Client: My target is a DUF3861 domain-containing protein from Gammaproteobacteria: MSTKSAHLFRISVEKIDGPADYAGTSAPLAFEVESHDDILAIVDRVRAGMAFTADEASALALGVKLLGGVVLTHRRDPLFADIQPALRGFIGNLKSRVASTASQGQWKESS

The starting design is a 71-residue minibinder: SPESSAELKEDFFLYLEVNGWDPKFKNKGVINESAEIYNAMDEKTQKEVLKELKGEEFYKSFLKKLKKAIQ

Structure prediction before any mutation:
Amino acid sequence: MSTKSAHLFRISVEKIDGPADYAGTSAPLAFEVESHDDILAIVDRVRAGMAFTADEASALALGVKLLGGVVLTHRRDPLFADIQPALRGFIGNLKSRVASTASQGQWKESS
Amino acid sequence: SPESSAELKEDFFLYLEVNGWDPKFKNKGVINESAEIYNAMDEKTQKEVLKELKGEEFYKSFLKKLKKAIQ
Repeated sequence: MSTKSAHLFRISVEKIDGPADYAGTSAPLAFEVESHDDILAIVDRVRAGMAFTADEASALALGVKLLGGVVLTHRRDPLFADIQPALRGFIGNLKSRVASTASQGQWKESS
Repeated sequence: SPESSAELKEDFFLYLEVNGWDPKFKNKGVINESAEIYNAMDEKTQKEVLKELKGEEFYKSFLKKLKKAIQ
């Protein structure tokens, strides 16, 4: 039995409070993303491994994962030329910090 | 026609950083895609890639699996 090498996720954004002065969007945003990683597992690892609040760590992990997928797909588009080396370095550093913290069994709260 | 080996090296590491978050690297698709990019490089660039991976604890399991996939 063969399985897909990628996971499929739905990403949703809903406004749940705040000013109503932005016209034209009260409906949730939703879109689908394929990923070789389980994005939820990445989020969990970053939440466990960072000194940020759980919400900040979740935003960071999800944001980096989504941005990285778009940059990779369009890596030849001049829009992304300057960010690619920085993004590669940042993701590498983030992975290393999360792995180091997990092996030490520590969690830091920054909020 | 194809990308230069310097471009392939950048593609390799960008792909790996974006898609290789599991330190055990259990997803064979990530290994196979990485091997394809690696195999398109010249020998000098391939040696640079392996040397850079060897220095990274996070990629220890990846390096072992990559070496098996490219043999």

How does it sit?

Consultant: Mainly through its first helix and the following loop. Binder L14, Y15 and V18 gather around target L72, while binder W21 lies among target I42, V64, I91 and L94. The binder's acidic E3, D11, E17 and E52 pair with the target's basic R75, R76, R88 and K95. All structures and binding effects here are computed, not measured.

Client: Where does L14→F/E17→R/F58→L stand relative to the starting design?

Consultant: Behind it in predicted binding. Binder F14 reaches target V71 and L87, but R17 loses the salt bridge to target K95 and brings positive charge near target R88. Binder L58 leaves target K95 and A99 for S96. The charge reversal is a plausible cause, though no swap is isolated.

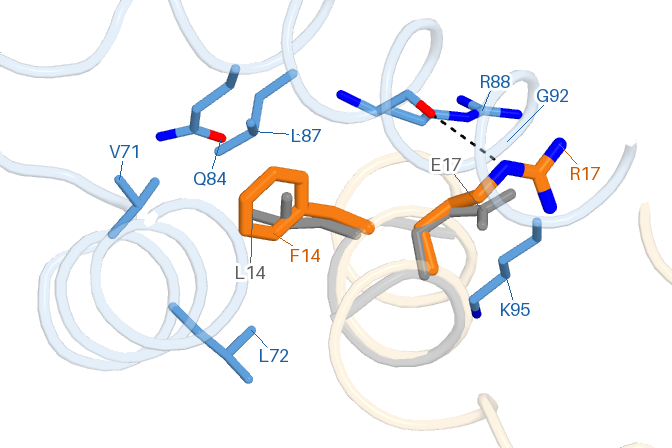
E17→R and L14→F near target L72, R88 and K95, with old side chains gray, new ones orange and target residues blue. These views use one predicted model apiece and draw its polar contacts as dashes; the text counts only contacts that most of the models share.

Client: Is the L66→F mutant a tighter or looser binder?

Consultant: Neither; predicted affinity is about the same. This position in the binder's fourth helix makes no lasting target contact with either side chain.

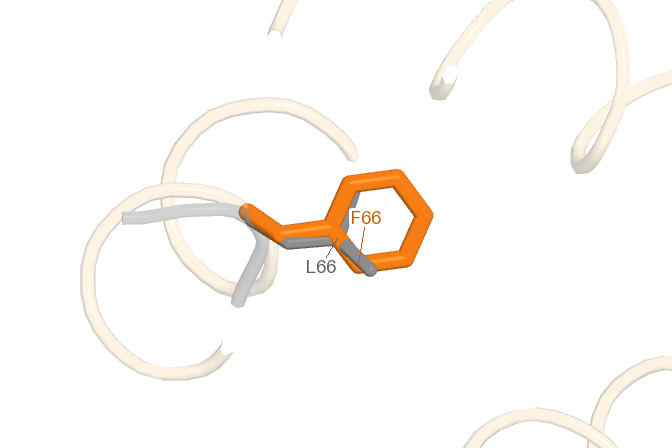
L66→F, with no target residue close enough to draw.

Client: Does G20→V sacrifice binding strength?

Consultant: No, modelled strength is preserved. This binder loop residue hydrogen-bonds to target K95 through its backbone, which valine can do too. The starting design remains the best so far.

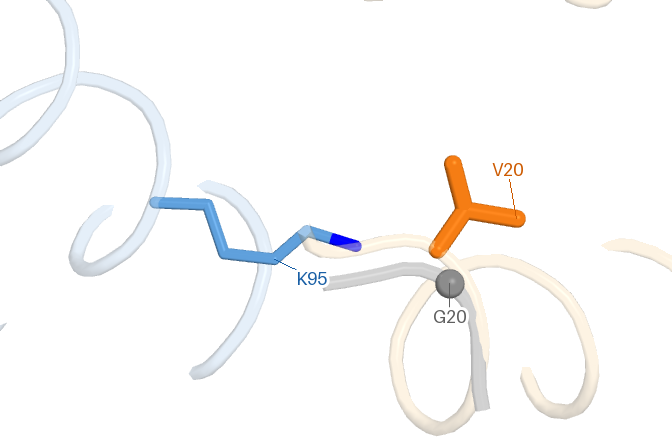
G20→V beside target K95.

Client: How would you characterise the effect of G20→P/E56→R/F58→Y?

Consultant: Unfavourable: predicted binding suffers. Binder P20 loses the backbone bond to target K95, perhaps because proline restricts the loop's shape. Binder residue 56 only grazes the target before and after, and Y58 keeps phenylalanine's contacts. Proline is a suspect, but so is adding positive charge near a basic surface.

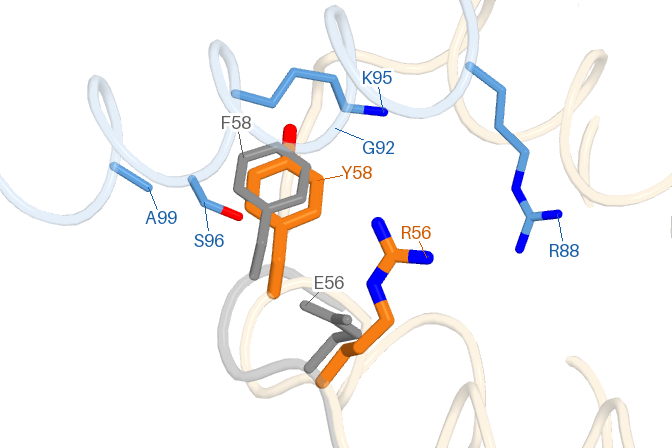
F58→Y and E56→R near target G92, K95, S96 and A99.

Client: With N27→P, does the binder hold on any differently?

Consultant: Not really, by prediction. The binder loop gives up hydrogen bonds to the backbone of target S5 and H36, leaving only a brush with H36. Those bonds apparently contribute little.

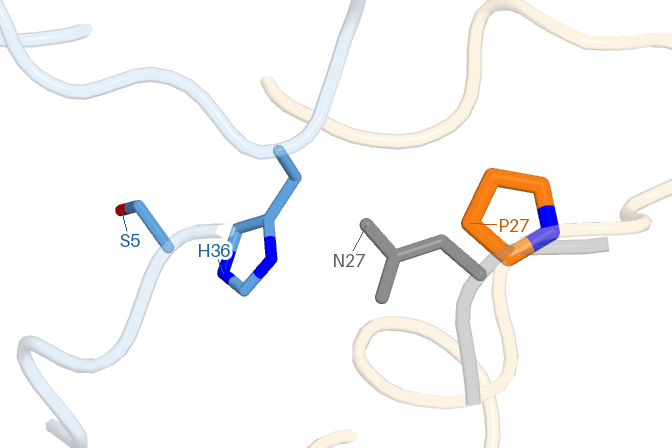
N27→P near target S5 and H36.

Client: Where does D11→Y stand against the best design so far?

Consultant: Far ahead in predicted binding, so it is carried forward. In the binder's first helix, aspartate forms salt bridges with target R75 and R76; tyrosine instead lies against target L72 and R75. Its ring probably covers nonpolar surface worth more than those charge pairs, which must compete with water. Binder S1 also gains hydrogen bonding to target R76.

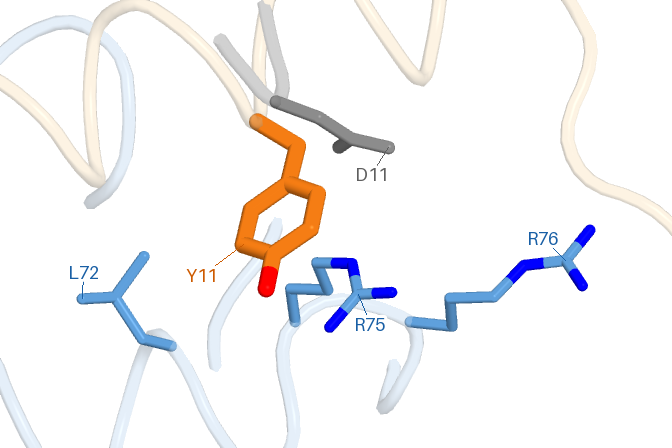
D11→Y beside target L72, R75 and R76.

Client: On that background, is G20→V tighter or looser?

Consultant: Neither; computed affinity roughly matches, and the swap is not kept. The backbone bond to target K95 persists. Binder D22 gains a salt bridge to target R45 while binder N19 loses a hydrogen bond to target K65, possibly an even trade.

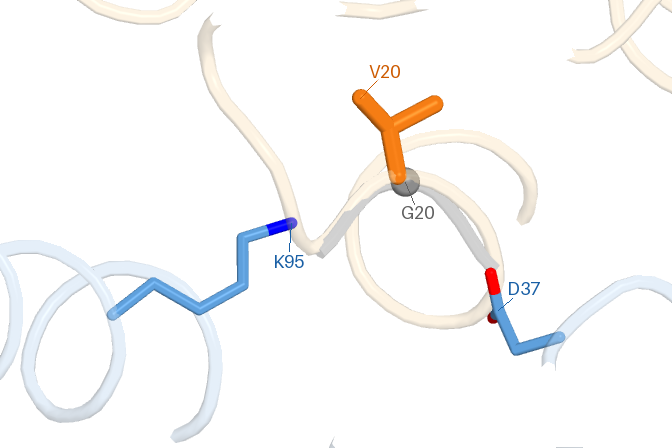
G20→V near target D37 and K95.

Client: Does W21→T sacrifice strength?

Consultant: Yes, predicted strength falls. In the best design so far, this loop tryptophan nestles among target I42, V46, I91, L94 and K95. Threonine keeps only I42 from that group and hydrogen-bonds to target D37 and R45. Those bonds seem a poor replacement for a large ring filling a hydrophobic pocket.

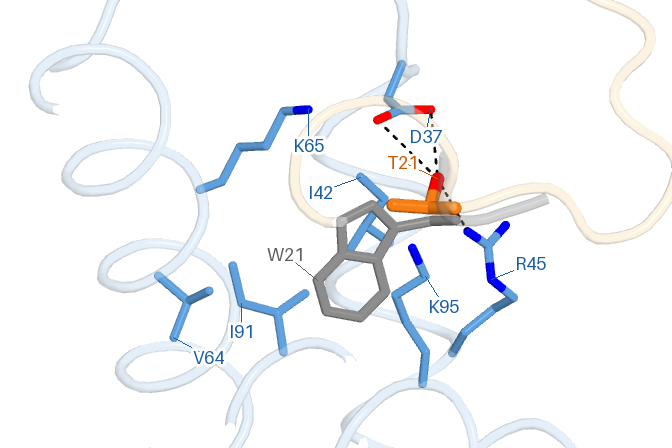
W21→T among target D37, I42, R45, I91 and K95.

Client: What is the effect of E3→M?

Consultant: Unfavourable: modelled binding weakens. Near the binder's N-terminus, E3 now forms a salt bridge with target R75 and rests against R76. Methionine touches R75 but cannot pair with its charge, suggesting that the acid matters here.

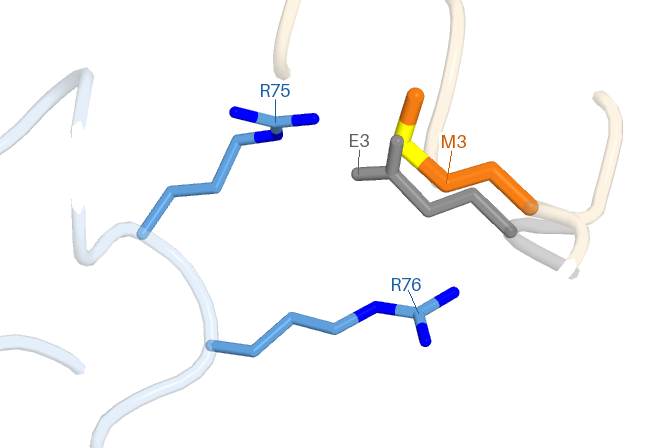
E3→M beside target R75 and R76.

Client: Does L14→Q change the binder's hold?

Consultant: Yes, it is predicted to hold far less well. From the first helix, leucine contacts target L72, Q84, L87 and R88, whereas glutamine retains only L72. The salt bridge from binder E52 to target R88 goes too. A polar amide probably suits this largely greasy patch badly.

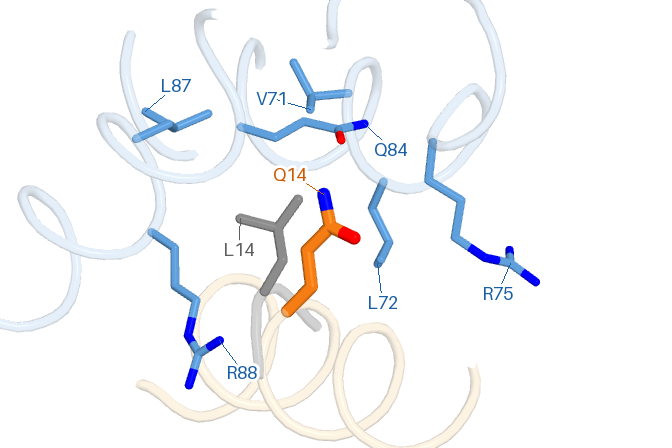
L14→Q among target L72, Q84, L87 and R88.

Client: Where does the E17→D mutant stand?

Consultant: Far behind the best design so far in predicted binding. The charge is unchanged, but the shorter side chain pairs with target R88 instead of K95. Binder E52 loses its own bridge to R88, and binder L14 loses touch with target L87. Glutamate's extra reach appears important at this helix position.

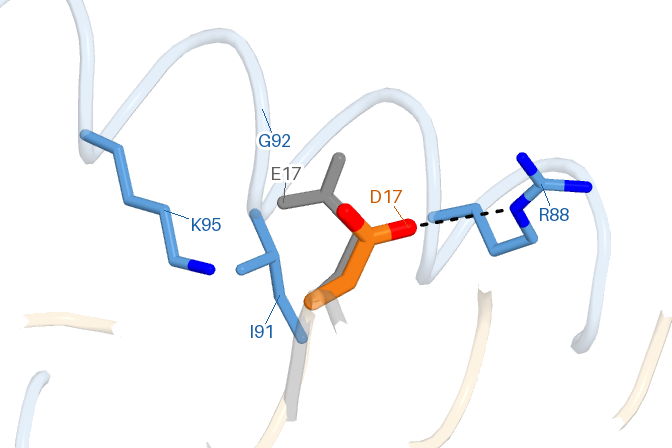
E17→D near target R88, I91 and K95.

Client: Is V18→H/G20→V/N39→K tighter or looser?

Consultant: Tighter, by prediction, and all three swaps are carried forward. In the first helix, H18 keeps valine's contacts with target G68 and L72 and its backbone bond to target K65, and now also leans against that lysine. Binder V20 keeps its backbone bond, and binder D22 gains a salt bridge to target R45. Position 39, in the second helix, has no stable target contact either way. Since G20→V alone is neutral, histidine is the likeliest contributor, though this mutant does not isolate it.

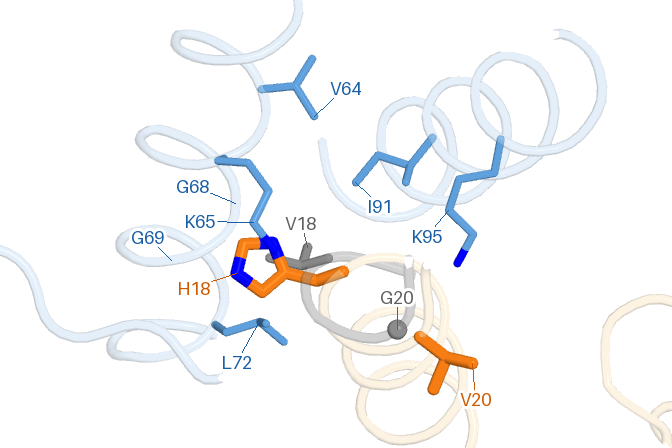
V18→H and G20→V near target K65, G68, L72 and K95.

Client: Does S1→Q/Y11→F/H18→V sacrifice strength?

Consultant: Yes, computed strength drops. Binder Q1 keeps the backbone bond to target R76, and F11 keeps tyrosine's contacts. Binder V18 no longer presses against target K65, which may explain the loss, although three things change together.

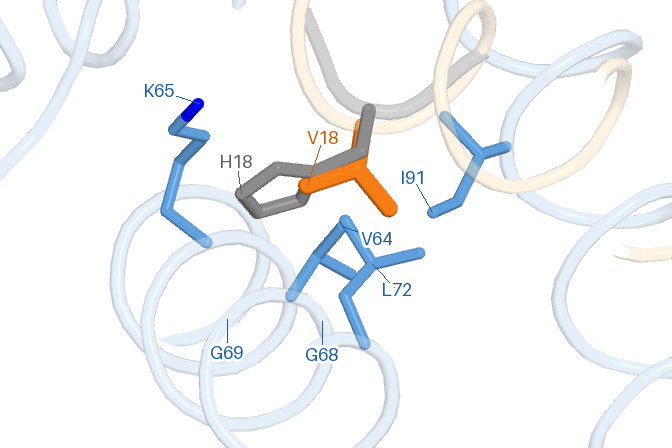
H18→V near target K65, G68 and L72.

Client: How would you characterise Y11→F alone?

Consultant: Neutral: expected binding is essentially unaltered, and tyrosine stays. Both rings cover target L72 and R75, so the hydroxyl seems dispensable. That points to H18→V, or possibly S1→Q, for the previous loss.

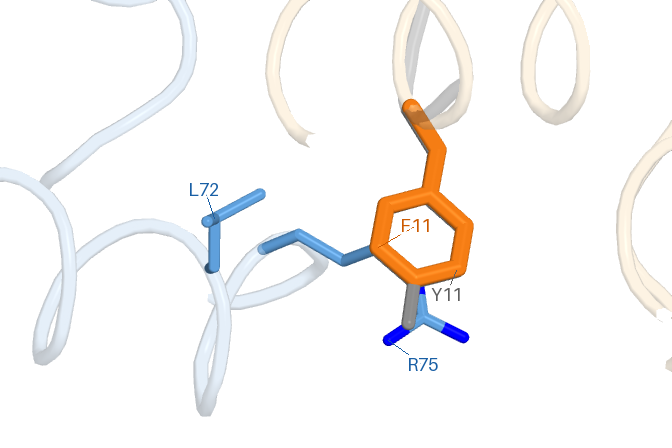
Y11→F beside target L72 and R75.

Client: With H18→L, does the binder hold on any differently?

Consultant: Yes, its predicted hold loosens. Leucine keeps histidine's target partners and even adds V64, so the contacts do not explain this. Simply touching target K65 is evidently not enough; histidine's flat shape or polarity may matter.

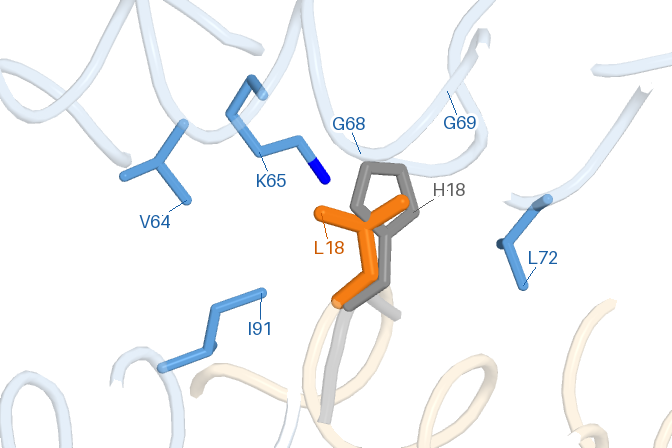
H18→L near target V64, K65, G68 and L72.

Client: Where does F58→R stand against the best design so far?

Consultant: About level in predicted binding, so it is not kept. This binder loop residue trades contact with target K95 and A99 for contact with target G92, including a hydrogen bond to its backbone. The two arrangements seem comparable.

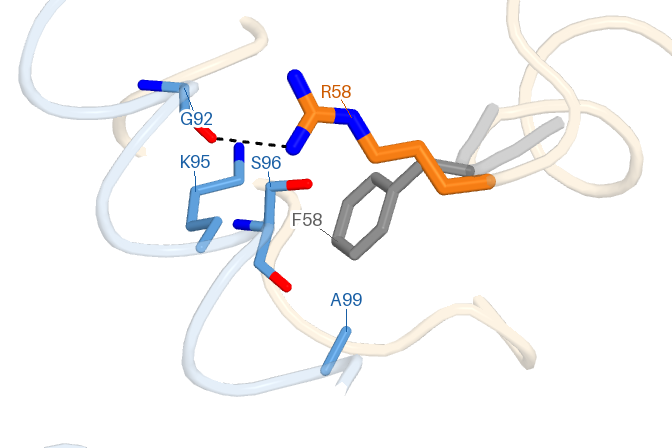
F58→R near target G92, K95 and A99.

Client: Which design is best overall?

Consultant: The one carrying D11→Y/V18→H/G20→V/N39→K, predicted to bind far better than the start, with a confidently modelled interface: SPESSAELKEYFFLYLEHNVWDPKFKNKGVINESAEIYKAMDEKTQKEVLKELKGEEFYKSFLKKLKKAIQ

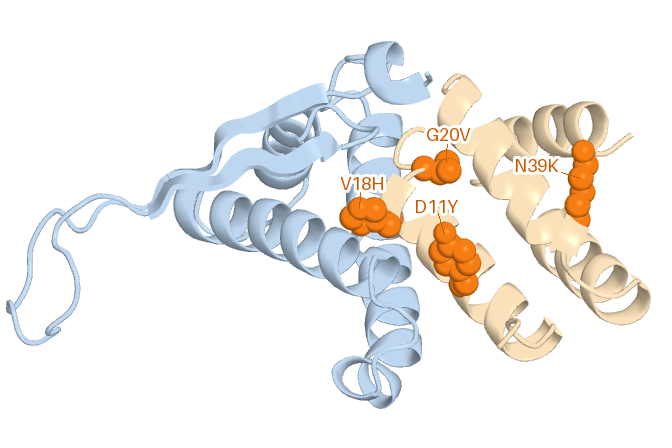
The final complex, with the target pale blue, the binder pale orange and side chains that differ from the start as orange spheres.

Client: What does this target want from a binder?

Consultant: The predictions favour a first helix and adjoining loop that cover the target's nonpolar surface, with acids placed to reach its basic residues. On the binder, that means an aromatic ring at 11, either tyrosine or phenylalanine, and leucine at 14, both against target L72. It also means histidine rather than leucine, and probably valine, at 18, and tryptophan at 21 among target I42, I91 and L94. Glutamate is favoured at 17 to reach target K95, and at 3 to pair with target R75.

Binder positions 20, 27, 58 and 66 tolerate the single swaps tried. The predictions argue most strongly against glutamine at 14 or a shorter acid at 17, and also against a small polar residue at 21 or losing the charge at 3. Arginine at 17 and proline at 20 deserve caution, though each appears only alongside other swaps.